# Substitutions in a minibinder against the transcriptional repressor RcnR

Target sequence (RcnR): MLCFTRQKKKDAEMSHTVRHKKMLLTRLKKIQGQSTALEKMLSNDEHECAEVLQQLAAIRGAVNGMMLQVIEGHLTDHVVKEPEEDQREADLGVVLQVIKSYLK

Starting binder sequence (91 residues): SEIDRDVEGVAAAMRQLRPLLLVKVVETIADVDDRDAPPDNRSIYAMLLRRSIEVTTETLRRMKEEGIDDPEALRELRRALREARRALAAM

The site on RcnR was largely helical, with a hydrophobic surface (L68, I71, L75, V79, V80, L92, L96 and L103) bordered by charged residues, including R27, K30, R60, R88 and E89. The binder's first helix ran along the target from N64 to V80, its second lay against R88 to K100, and its third met R60, N64, L68, Y102 and L103. All structures and binding changes described here were computed, not measured.

## D34->S

The D34->S variant's affinity was predicted to rise above that of the starting design. Binder D34, in the loop after helix 2, had no stable contact with the target, and the serine only grazed target L103. Removing a charge near that leucine may have helped, although so light a contact explains little. The substitution was carried forward.

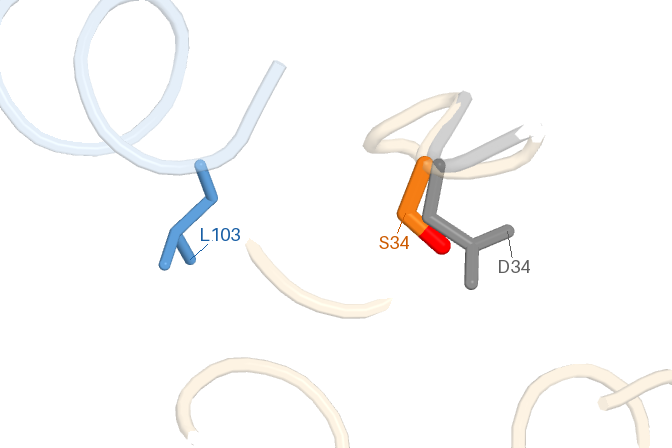
D34->S beside target L103, with the old side chain in gray, the new one in orange and the target residue in blue. The close-ups each come from a single predicted structure, whose polar contacts are dashed; the text counts only contacts that most of the models share.

## I3->W + L21->H

The binder bearing I3->W + L21->H greatly underperformed the best design so far in predicted binding. Binder I3, in helix 1, had rested against target N64 and L68, and binder L21, in helix 2, against target R88 and L92. The variant could not be placed reliably on the target and was discarded. Either ring may have fitted poorly where an aliphatic chain had been.

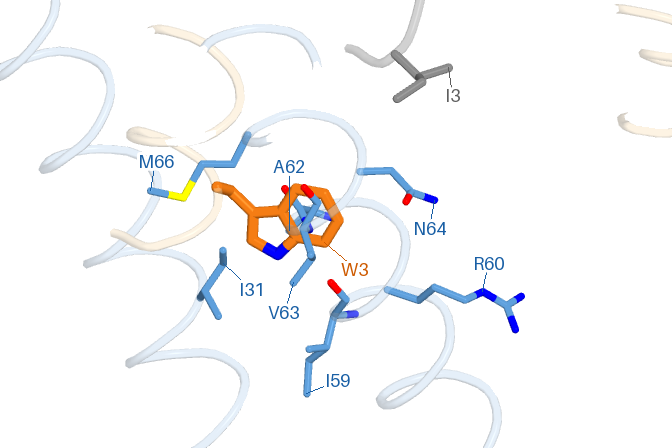
I3->W overlaid on the earlier design's pose, with target residues including R60, V63 and N64.

## I3->L + L21->D + T28->V

With I3->L + L21->D + T28->V, the modelled association with the target deteriorated sharply. The substitutions altered the branching beside target N64 and L68, put a charge near R88 and L92, and removed a hydroxyl from helix 2 where it met target L96 and K100. No dependable binding mode emerged, so their effects could not be separated, and the variant was dropped.

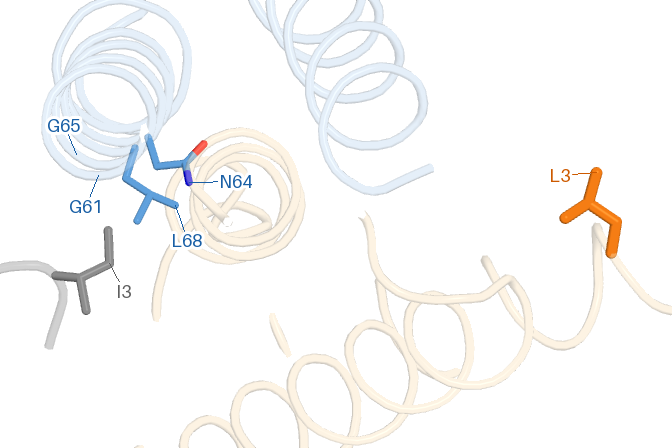
I3->L overlaid on the earlier design's pose, with target G61, N64, G65 and L68.

## L21->F

With L21->F, the predicted affinity of the binder for the target fell steeply. The leucine had lain against target R88 and L92, whereas the phenylalanine variant had no well-defined position and was rejected. Since both side chains are nonpolar, hydrophobicity alone was evidently insufficient here, and the larger, rigid ring may have been hard to accommodate.

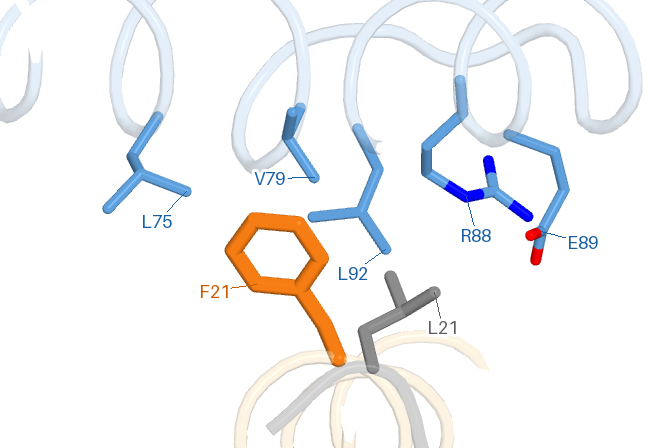
L21->F overlaid on the earlier design's pose, with target L75, V79, R88, E89 and L92.

## E2->K + V10->I + R18->K

The E2->K + V10->I + R18->K variant's computed affinity sank far below that of the best design so far. Binder E2 had formed a salt bridge with target K30, which a lysine cannot do. Binder V10, also in helix 1, gained bulk where it had sat against target L68, I71 and E72, while loop position 18 stayed positive near target R88. The charge reversal or the added bulk could have been responsible, but no reliable complex was available to show this. None of the substitutions was kept.

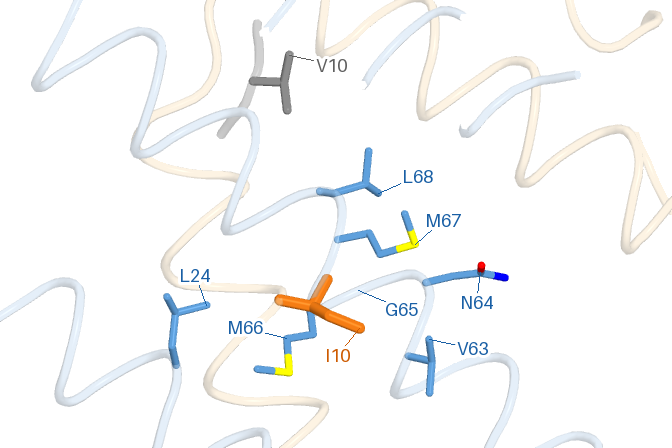
V10->I overlaid on the earlier design's pose, with target residues including N64, G65 and L68.

## L17->M + V25->M

The binder bearing L17->M + V25->M was predicted to perform much worse than the best design so far. Binder L17, in the loop after helix 1, had contacted target V79 and V80, and binder V25, in helix 2, had contacted target L96. The variant found no convincing placement and was set aside. Methionine is nonpolar but longer and more flexible, so one or both positions may depend on a compact, branched shape.

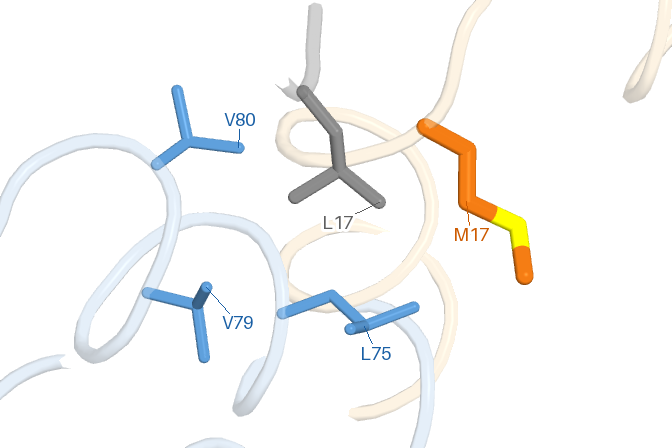
L17->M overlaid on the earlier design's pose, with target L75, V79 and V80.

## A13->R + L21->K

With A13->R + L21->K, the predicted association weakened greatly. Binder A13, in helix 1, had faced target L75, and binder L21 had adjoined target R88 and L92. The arginine may have crowded the space of a methyl group, and the lysine may have been repelled by R88. The complex was too uncertain to confirm either idea, and the pair was not retained.

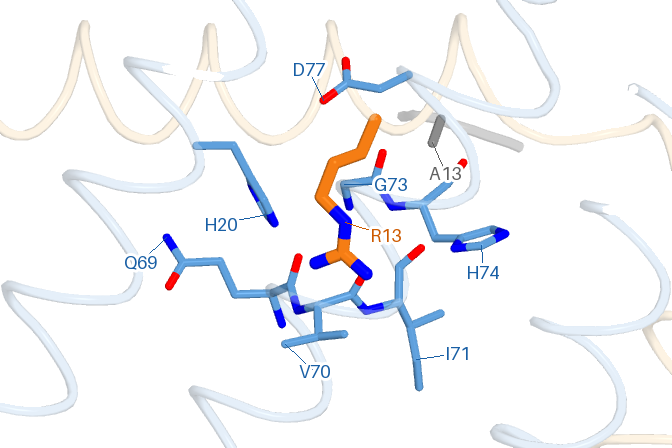
A13->R overlaid on the earlier design's pose, with target residues including I71, G73 and H74.

## V10->H

With V10->H, the binder's modelled affinity dropped by a large margin. The valine had nestled among target L68, I71 and E72, and its replacement left no trustworthy bound arrangement. A larger, polar ring probably suited this mostly nonpolar patch poorly. Valine was retained.

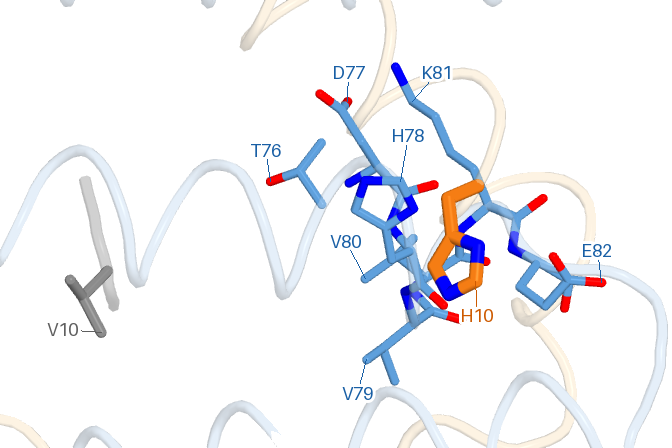
V10->H overlaid on the earlier design's pose, with target residues T76 through E82.

## I3->T + R18->D + K24->M

The I3->T + R18->D + K24->M variant's affinity was expected to lie far below that of the best design so far. Threonine offered less nonpolar surface toward target L68, and methionine could not preserve the salt bridge between K24, in binder helix 2, and target E89. Aspartate at binder position 18 could in principle have relieved repulsion with target R88, but any such benefit was hidden in a variant with no settled binding mode. The set was discarded.

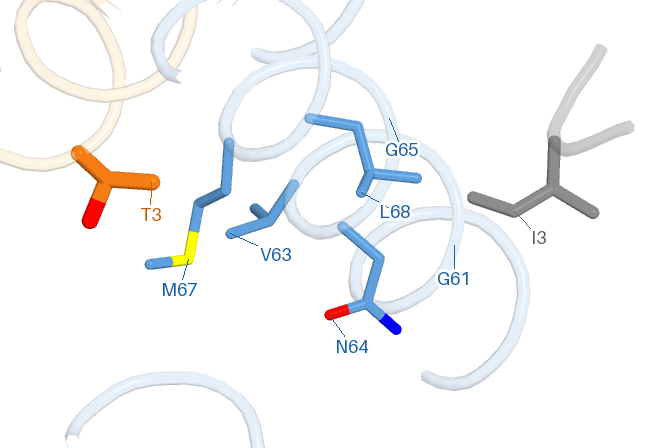
I3->T overlaid on the earlier design's pose, with target residues including N64, G65 and L68.

## P38->A + N41->Q

The binder bearing P38->A + N41->Q outperformed the best design so far in predicted binding. Alanine gave up the loop proline's faint contact with target K104. In helix 3, glutamine kept the asparagine's hydrogen bond to the backbone of target Y102 and also lay against that residue, while neighbouring binder D40 gained a hydrogen bond to target N64. The longer amide, a more flexible loop or both may have seated this end of the helix better. Both substitutions were carried forward.

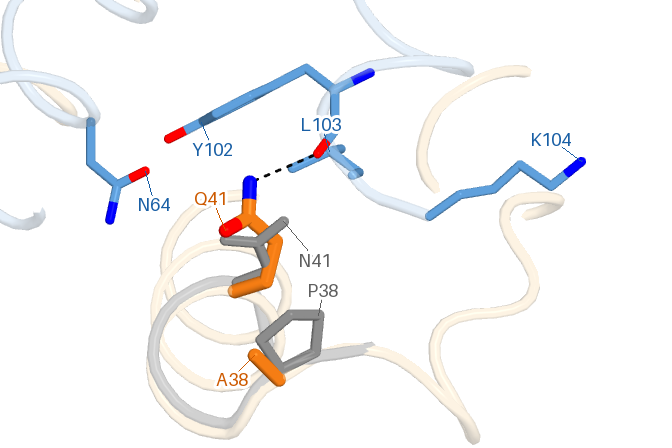
P38->A + N41->Q with target N64, Y102, L103 and K104.

## L21->D + Y45->R + R61->E

With L21->D + Y45->R + R61->E, the computed association with the target improved. Binder D21 formed a salt bridge with target R88 and remained against L92. In helix 3, R45 contacted target L103 as the tyrosine had, and position 61 had no lasting target contact before or after. Elsewhere, binder T28 gained contact with target I99, and binder K24 lost its salt bridge to target E89.

Aspartate resembles leucine in length and branching and complements the charge of target R88, which made it a plausible contributor. However, it had also been present in the unfavorable I3->L + L21->D + T28->V variant and was never tested alone, so the gain belonged to the combination. All three substitutions were carried forward.

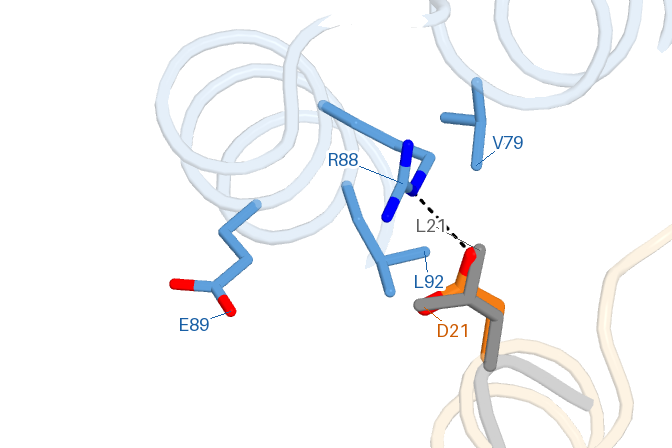
L21->D with target V79, R88, E89 and L92.

## Q41->H

With Q41->H, the predicted affinity fell sharply. The glutamine had hydrogen-bonded to the backbone of target Y102, but the histidine variant could not be positioned with any certainty. Asparagine and glutamine had both made that bond, suggesting that an amide offered a geometry the imidazole ring could not reproduce. Glutamine was kept.

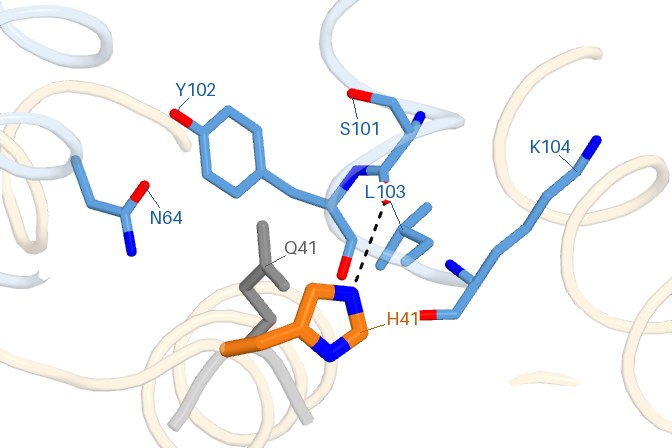
Q41->H with target N64, S101, Y102, L103 and K104.

## L48->Y

The L48->Y variant's modelled affinity sank below that of the best design so far. Binder L48, in helix 3, by then contacted only target L103, whereas tyrosine reached both L68 and L103. At the same time, binder I44 lost contact with target L68, and binder L17 with target L75. The larger ring may have made room for itself by disturbing packing elsewhere, and it was not adopted.

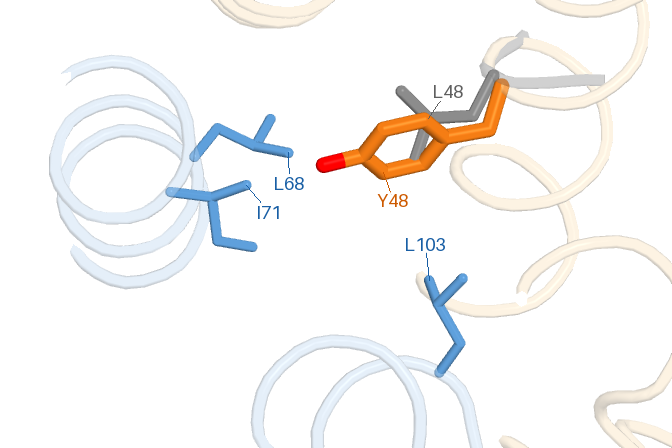
L48->Y with target L68, I71 and L103.

## A13->E + K24->R + I44->E

The binder bearing A13->E + K24->R + I44->E fell far short of the best design so far in computed binding. Binder E13 still met target L75 and added packing and a hydrogen bond with T76, but it brought a negative charge close to target E72. Binder R24 reached target L96 as well as L92. In helix 3, E44 hydrogen-bonded to target N64 and Y102 but lost the isoleucine's packing against L68 and Y102. Charge repulsion and lost nonpolar contact may have outweighed the new hydrogen bonds, although no substitution was isolated. The variant was rejected.

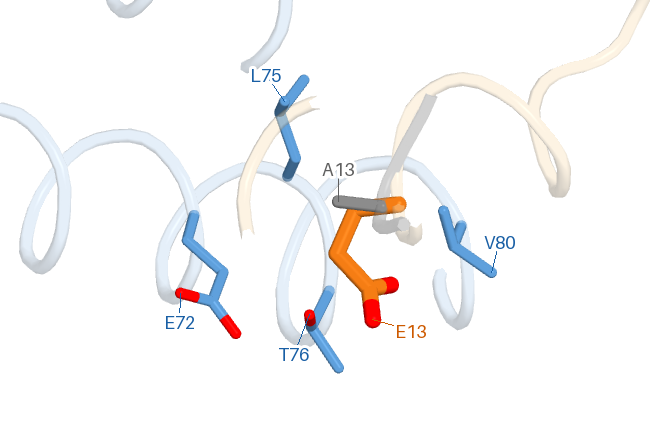
A13->E with target E72, L75, T76 and V80.

## A37->K

With A37->K, the predicted association deteriorated severely. Binder A37, in the loop before helix 3, had brushed target L103 and K104. The lysine made no persistent contact, and the binder sat differently on the target. Repulsion from target K104 was possible, but the local contacts did not account for so large a change. Alanine was retained.

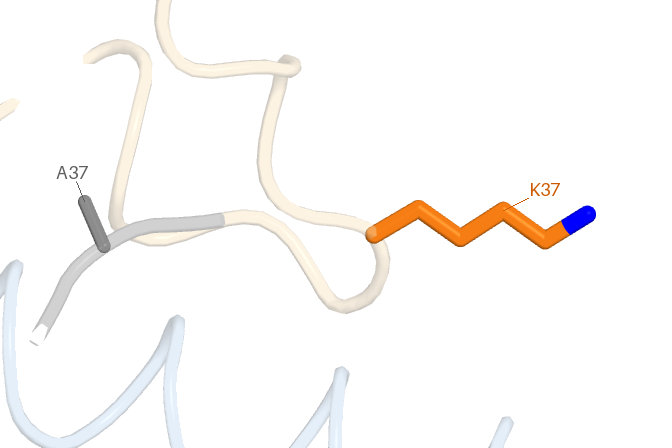
A37->K, with the old binder overlaid on the new pose and no target residue near enough to be drawn.

## K24->D

With K24->D, the binder's expected affinity declined greatly. The lysine had rested against target L92, and the aspartate variant yielded no reliable complex. A short acidic side chain may have lost that packing and been repelled by target E89, the lysine's earlier partner. The substitution was not kept.

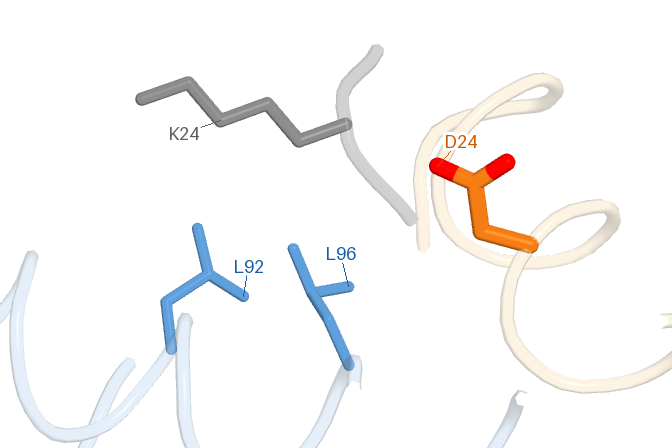
K24->D overlaid on the earlier design's pose, with target L92 and L96.

## The final design and the target's preferences

The best design overall carried D34->S + P38->A + N41->Q + L21->D + Y45->R + R61->E. Its interface was modelled with confidence, and its predicted binding was far better than that of the starting design.

Final binder sequence: SEIDRDVEGVAAAMRQLRPLDLVKVVETIADVDSRDAAPDQRSIRAMLLRRSIEVTTETLERMKEEGIDDPEALRELRRALREARRALAAM

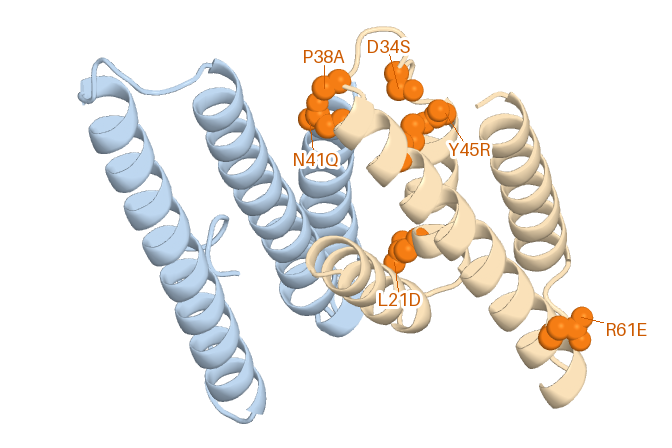
The whole final complex, with the target in pale blue, the binder in pale orange and the side chains that differ from the start as orange spheres.

The predictions favored compact, mostly aliphatic side chains across the target's hydrophobic surface. Binder I3, V10 and I44 covered target L68, and binder A13 and L17 covered the patch from L75 to V80. Binder V25 and T28 met target L96, while binder V32 and L48, together with R45, met target L103.

Around this core, the favored design paired acidic binder residues with target arginines: D6 with R27, D21 with R88 and D40 with R60. It also kept an amide at binder position 41 for the backbone of target Y102, a long lysine at 24 against target L92, and small uncharged residues at loop positions 34, 37 and 38.

Single substitutions argued against histidine at binder positions 10 and 41, phenylalanine at 21, tyrosine at 48, aspartate at 24 and lysine at 37. Charges at 13 and 44 were disfavored only in combinations. Overall, the predictions favored preserving the nonpolar fit and matching the polar groups around it over adding bulk or hydrogen bonds at the expense of that fit.